# Editing a minibinder against an SRPBCC domain protein

The target was an SRPBCC domain-containing protein from Microbacteriaceae.

Target sequence: MRLTFSASRTLPASAERVWQLLTEPEQFAVWFGTDQVAVPLDELEMDVRPGGKMRATMRLPGGGEIRWRGVYVEVRAPEFLSMGLSDQPDDDLGVPIEFSLDTVVGGTRLTIVQDRGGFSDEQVERTIAGYGSFLETMDRMLASG

Starting binder sequence: DEEKEKKDFNKKYDKYEKRMMKILLKAFENFKKENGGGDEEAERAFFKILMKLFYLFLAFPPR

This is the structural model for those sequences.
């Protein structure tokens, strides 16, 4: 059994609404950039189906770009989405990152699960903090609606 | 051969971390240039944003 780690947050919206954040490009672009980094829509592709491709560009304040690519693996609207993701053009995408949506009191608990691989405890904590930034941005998006 | 796998992973992670830090430091240098330097409050605020982005990038290290 592979070791994993996760980050989660209860978002104040239905699972269907949270699913839109994960799968609709105009909404994905906002939280993927954490409302800090431009994710231009004309460079964003999201073919959200098993085997479908994803591409995104992050443009940093002050210059520089990071180009992401991904492949969706499992798509079960509105409960579960998994995808491989990397900014390295030649890398194996590895074990998919998983997004689970559970209806709970107060809204929808979104859980992001990642294979631990060789991560140290500190590296896990850093990654959880990074996912926390995504989740916080999603929360702000939903609150401002 | 668990030890070899761990060492290989650490090399890949270190490389990725250095690459991301290099990108962020370049962005910071450009920010300082454009603002003429000397506005410490603005520089600190921008650096905090960059560190948030650094942790975001580390969410997706190579495998």
């Amino acid at each position: 059994m592979r070791l994993t780690f996760s980050a989660s947050r209860t978002l104040p919206a239905s699972a269907e609404r949270v699913w839109q954040l994960l799968t609709e490009p105009e909404q994905f672009a906002v939280w993927f950039g954490t409302d800090q980094v431009a994710v231009p829509l004309d460079e964003l592709e999201m073919d959200v189906r098993p085997g479908g491709k994803m591409r995104a560009t992050m443009r940093l304040p002050g210059g520089g770009e990071i180009r992401w690519r991904g492949v969706y693996v499992e798509v079960r609207a509105p409960e579960f989405l998994s995808m491989g993701l990397s900014d390295q053009p030649d890398d194996d995408l590895g074990v998919p990152i998983e997004f689970s949506l559970d209806t709970v009191v107060g809204g929808t608990r979104l859980t992001i699960v990642q294979d631990r691989g060789g991560f140290s405890d500190e590296q896990v904590e850093r990654t959880i903090a990074g996912y926390g930034s995504f989740l916080e941005t999603m929360d702000r998006m939903l609150a401002s609606g | 051969d668990e030890e070899k796998e761990k060492k290989d992973f650490n090399k890949k992670y270190d490389k990725y971390e250095k690459r991301m830090m290099k990108i962020l430091l370049k962005a910071f240098e450009n920010f300082k240039k454009e603002n003429g330097g000397g506005d410490e409050e603005a520089e600190r605020a921008f650096f905090k944003i960059l560190m948030k982005l650094f942790y975001l990038f580390l969410a997706f290290p190579p495998r």

All structures and effects on binding described here are a prediction model's estimates, presumably reasonable but not measured.

## 1. Positions 13 and 61

The starting binder, the first template, received two edits: Y to L at position 13, in helix 1, and P to A at position 61, in the terminal loop. Both original residues lay against target F119, and the tyrosine also reached target Q123. Predicted affinity was essentially unchanged, and the template was kept. Both smaller side chains still met F119, and new contacts elsewhere, including a hydrogen bond from binder E17 to target Q123, may have offset the lost packing.

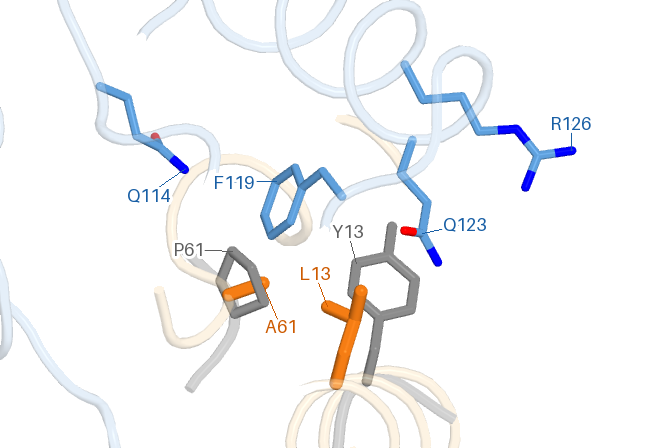
Y to L at position 13 and P to A at position 61 near target F119 and Q123, with old side chains gray, new ones orange and target residues blue. Dashes in these pictures mark polar contacts in a single prediction; some don't hold up in repeat predictions, and the text doesn't count them.

## 2. Positions 13 and 53

Y to L at position 13 was next paired with L to I at position 53, where the helix 2 leucine touched target V37. The variant ranked lower and was dropped. It could not be placed reliably on the target, and neither edit could be singled out as the cause.

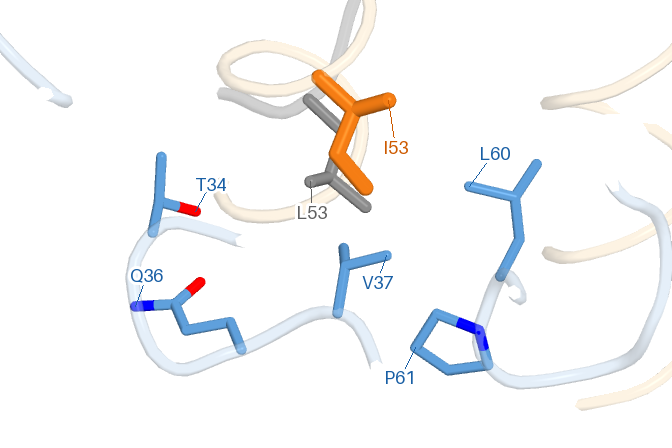
L to I at position 53, beside target Q36, V37 and P61.

## 3. Position 20

M to I at position 20 replaced a helix 1 methionine resting on target I66. The ranking hardly moved, so the template stood. Isoleucine only grazed target I66 and D87, suggesting that close packing here contributed little.

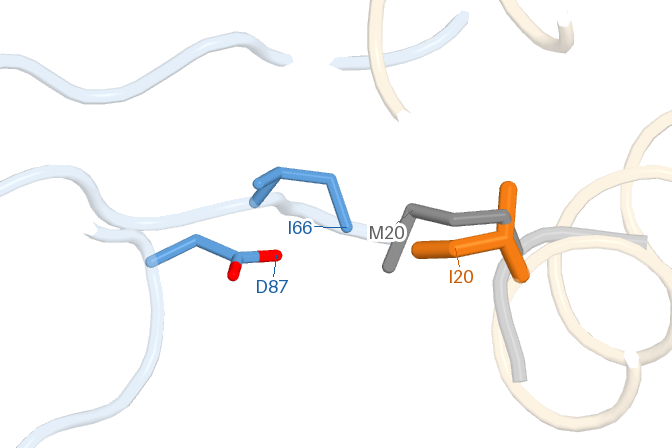
M to I at position 20, with target I66 and D87.

## 4. Positions 17 and 30

Helix 1 received E to L at position 17 and N to I at position 30. The glutamate had formed a salt bridge with target R126, and the asparagine a hydrogen bond to the backbone of target G62. The calculation disfavored the pair, which was discarded. No dependable binding geometry emerged, though neither hydrophobic replacement could have supplied those polar bonds.

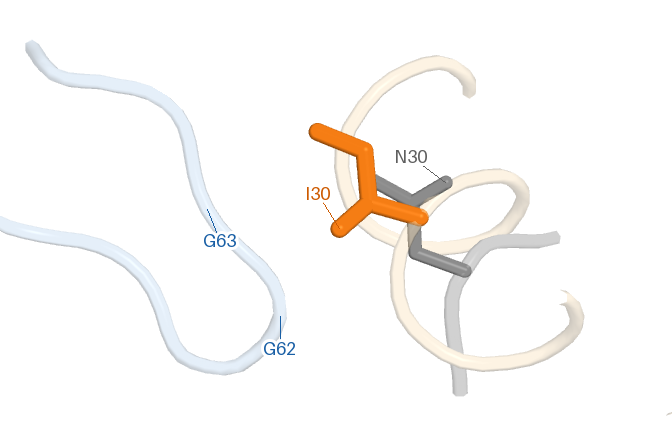
N to I at position 30, near target G62 and G63.

## 5. Positions 53 and 55

In helix 2, L to I at position 53 was combined with Y to N at position 55. The leucine had contacted target V37, and the tyrosine target R126. Predicted affinity rose, and this variant became the template. Binder I53 touched target Q36 and P61 as well as V37, while binder N55 merely brushed target R126 and G130. Isoleucine's branched shape may have suited these loops, but it had also appeared in the lower-ranking variant 2, so removing the tyrosine could have mattered as much or more.

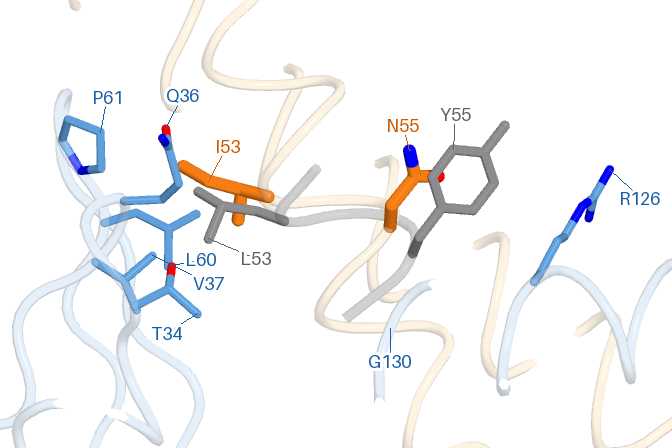
L to I at position 53 and Y to N at position 55, with target Q36, V37, P61, R126 and G130.

## 6. Positions 56 and 60

L to V at position 56 and F to A at position 60 shortened two helix 2 side chains. The leucine had touched target T34 and F134, while the phenylalanine sat among target F32, W68, L85, I97 and F134. Predicted affinity fell steeply, and the edits were rejected. The model found no convincing complex, plausibly because the smaller residues left this hydrophobic pocket and its rim underfilled.

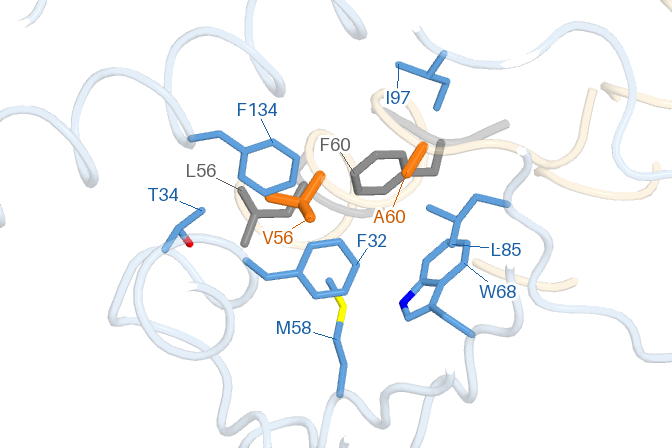
L to V at position 56 and F to A at position 60, among target F32, T34, W68, L85, I97 and F134.

## 7. Position 9

F to R at position 9 exchanged a helix 1 ring lying on target G118 and F119 for a charged side chain. This variant ranked below the template and was set aside. The arginine formed a salt bridge with target D115 and touched target G117. An exposed ion pair, competing with water, probably did not repay the lost aromatic packing.

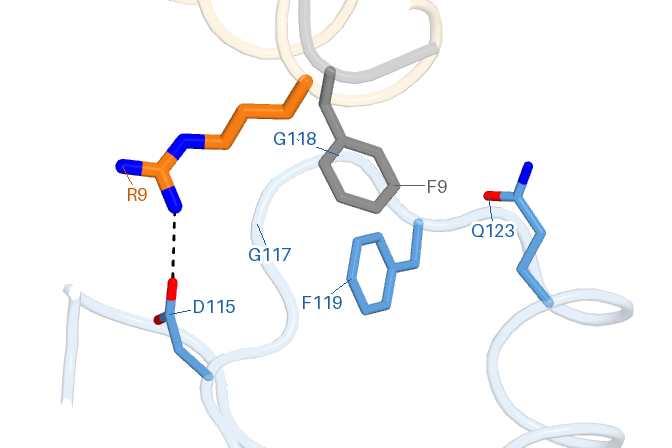
F to R at position 9, near target D115, G117, G118 and F119.

## 8. Position 49

I to V at position 49 trimmed a helix 2 residue that only skimmed target Q36 and P61. Predicted affinity held level, and isoleucine stayed. Valine made the same glancing contacts, so the missing carbon had apparently done little.

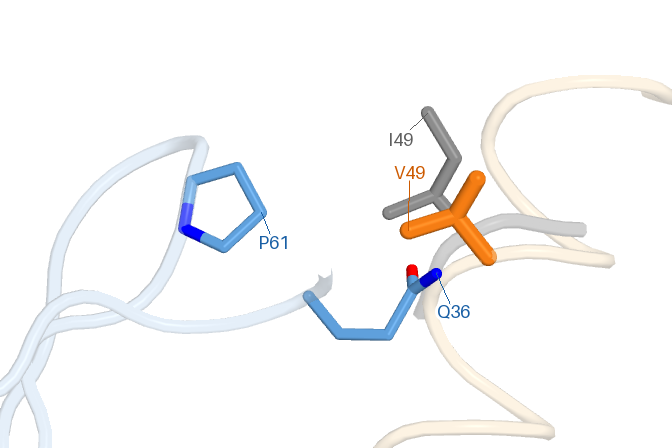
I to V at position 49, beside target Q36 and P61.

## 9. Position 58

L to D at position 58 altered a helix 2 residue that leaned on target R126 and hydrogen-bonded through its backbone to target T127. The edit was strongly disfavored by the calculation and was not kept. No trustworthy bound arrangement was obtained. Despite the nearby arginine, aspartate may have been costly to strip of water, and it also tends to destabilize helices.

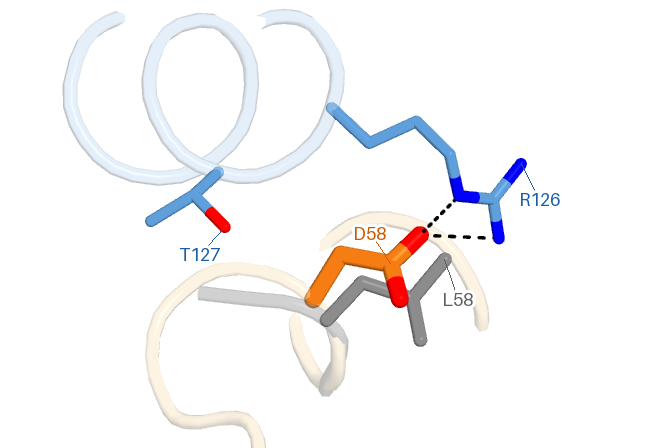
L to D at position 58, with target R126 and T127.

## 10. Position 16

Y to F at position 16 removed the hydroxyl from a helix 1 ring that contacted target D87. The modelled interface improved, and the edit entered the template. Phenylalanine retained D87 and also reached target W68, part of the pocket around binder F60. A less polar ring presumably settled more easily against that hydrophobic edge.

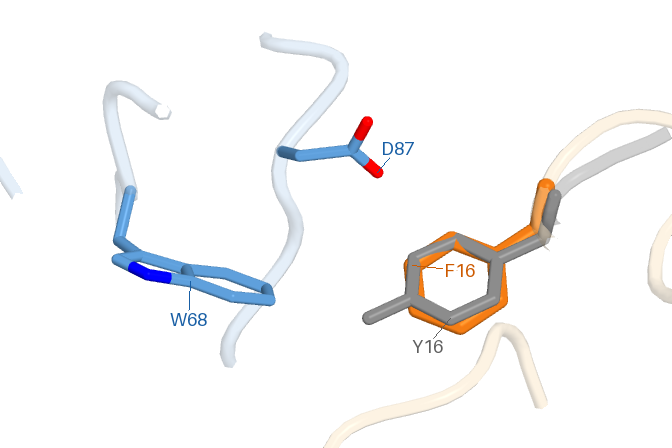
Y to F at position 16, beside target W68 and D87.

## 11. Positions 9 and 16

F to W at position 9 came with F to I at position 16. The first ring had covered target G118 and F119, the second target W68 and D87. The variant ranked far lower and was abandoned. Its placement was uncertain; tryptophan's bulk, the loss of the ring beside W68, or both could have been responsible.

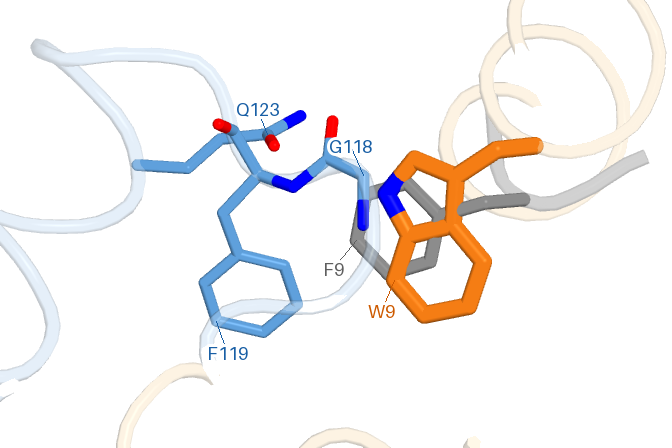
F to W at position 9, near target G118, F119 and Q123.

## 12. Position 9

F to R at position 9 was repeated on the template carrying binder F16, where the old ring still met target G118 and F119. Predicted affinity was again lower, and phenylalanine remained. Arginine touched target G117 without forming a salt bridge, seemingly a poor exchange for the ring's packing.

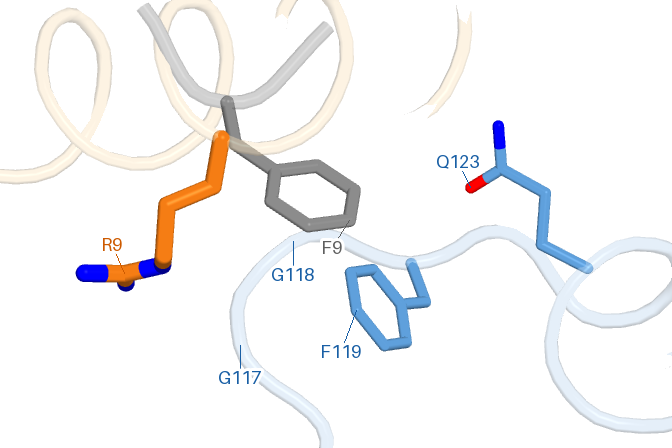
F to R at position 9, with target G117, G118, F119 and Q123.

## 13. Position 48

K to E at position 48 reversed the charge of a helix 2 residue with no persistent target contact. The calculation was indifferent, and the template was retained. Glutamate also found no steady partner, which likely explained the tolerance.

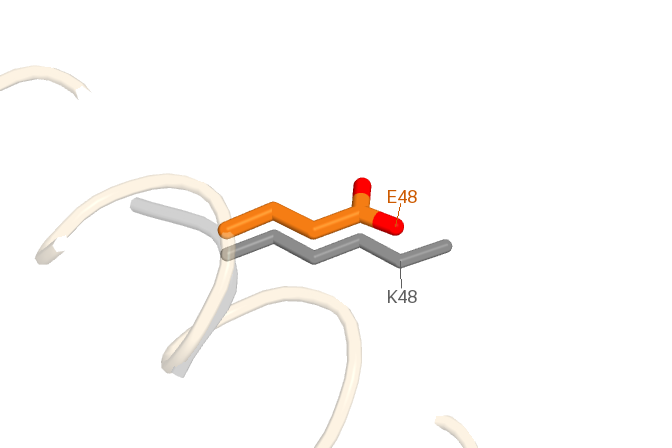
K to E at position 48, with no target residue near enough to be drawn.

## 14. Positions 13 and 60

Y to L at position 13 accompanied F to L at position 60. The tyrosine had touched target Q123, and the phenylalanine had filled the pocket of target F32, W68, L85, I97, Y131 and F134. Predicted affinity fell sharply, so neither edit was carried forward. No reliable complex was available to inspect. Poorer filling of the pocket was a plausible cause, although the two effects were not separated.

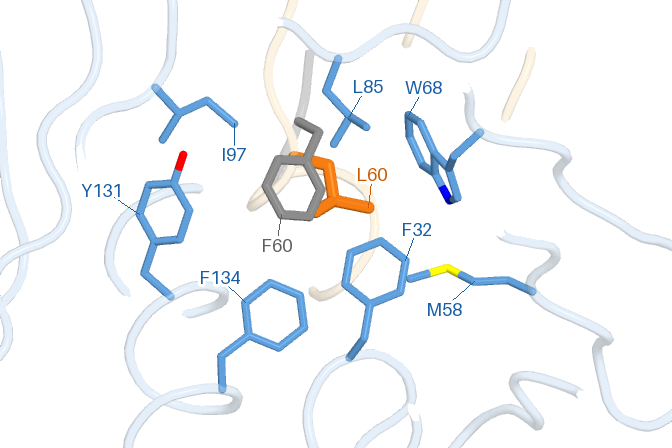
F to L at position 60, among target F32, W68, L85, I97, Y131 and F134.

## 15. Position 61

P to A at position 61, now alone, replaced the loop proline lying against target F119. The variant ranked higher and became the template. Alanine made only faint contact with F119, but binder Y13 regained it, and binder R63 formed a backbone-to-backbone hydrogen bond with target G118. Releasing proline's constraint may have let the tail settle along this target loop. The benefit seemed to depend on context, since variant 1, with binder L13 and an earlier template, had shown none.

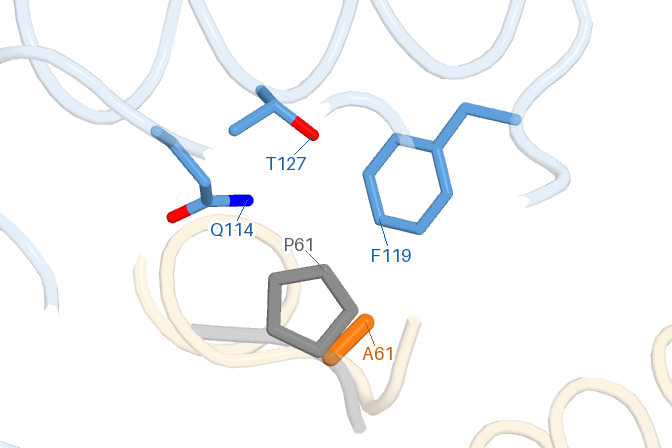
P to A at position 61, near target Q114, F119 and T127.

## 16. Position 60

F to L at position 60 was made by itself, in the pocket lined by target F32, W68, L85, I97 and F134. The modelled interface deteriorated, and the template kept its phenylalanine. Leucine no longer reached I97, though it held the other pocket contacts. Hydrophobicity alone appeared insufficient to replace the larger, flat ring.

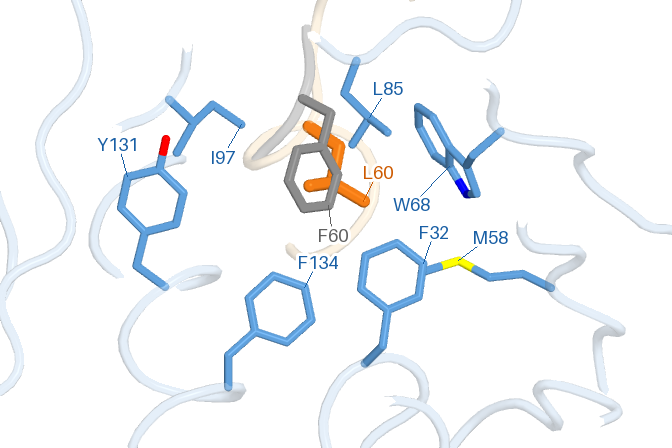
F to L at position 60, surrounded by target F32, W68, L85, I97 and F134.

## 17. Positions 12 and 51

K to R at position 12, in helix 1, was joined by M to D at position 51, in helix 2. Neither original residue touched the target consistently. The calculation favored this variant, and both edits passed into the template. Binder R12 still lacked a steady partner, whereas binder D51 engaged target R126 through a salt bridge and a backbone hydrogen bond. Binder N55 also hydrogen-bonded to that arginine, while binder E17 lost its salt bridge to it. The new polar cluster pointed to the aspartate as the likelier contributor, but no variant isolated it.

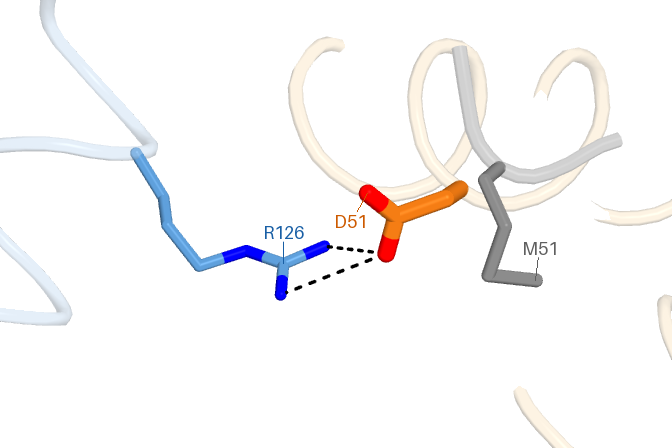
M to D at position 51, beside target R126.

## 18. Position 9

F to R at position 9 was applied to this new template, again replacing the ring on target G118 and F119. Predicted affinity stayed about the same, and the edit was not adopted. Arginine scarcely reached G118, and the contacts did not clearly explain why the earlier penalty had disappeared.

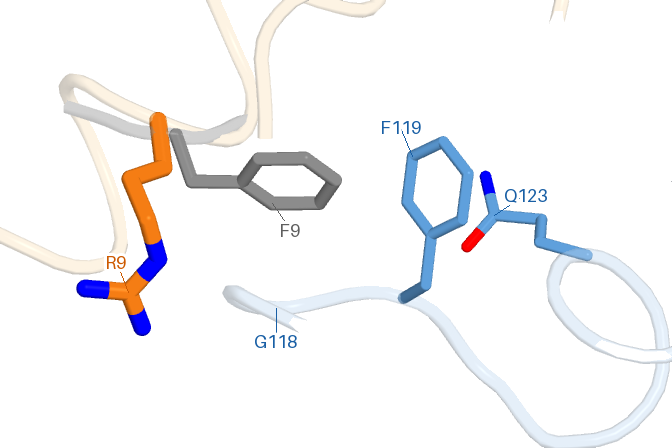
F to R at position 9, near target G118, F119 and Q123.

## The resulting design and the target's preferences

Variant 17 was the best design overall, ranking far above the start with a confidently predicted interface. It carried K to R at position 12, Y to F at position 16, M to D at position 51, L to I at position 53, Y to N at position 55 and P to A at position 61.

Final binder sequence: DEEKEKKDFNKRYDKFEKRMMKILLKAFENFKKENGGGDEEAERAFFKILDKIFNLFLAFAPR

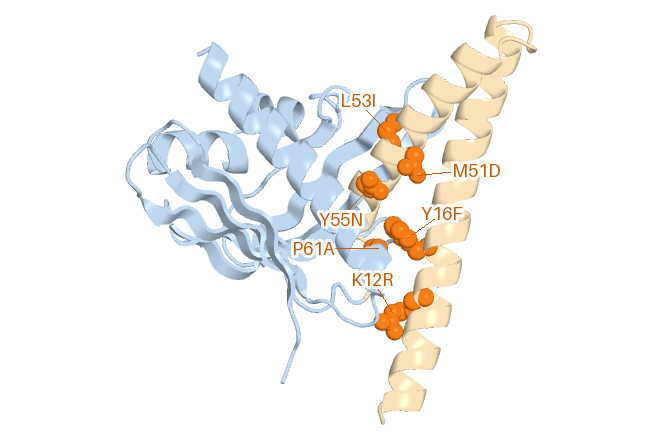
The final complex, with the target pale blue, the binder pale orange and side chains that differ from the start as orange spheres.

The predictions favored a hydrophobic center built on phenylalanine at binder position 60, reaching into the target's aromatic pocket, with another at position 16 beside target W68. Binder L56, F57 and L58 supplied the surrounding nonpolar contacts. Toward the edges, the favored binder placed isoleucine at position 53 against target Q36, V37 and P61, and offered target R126 an acid at position 51 and a small polar residue at position 55, although each arrived in a paired edit. Alanine was preferred to proline at position 61, and phenylalanine at position 9 matched or outranked arginine on every template tested.

The calculation disfavored shrinking binder position 60, placing aspartate at position 58, pairing tryptophan at position 9 with isoleucine at position 16, and making positions 17 and 30 hydrophobic together. On this target, the predictions favored adding charge where it found a partner without displacing nonpolar packing.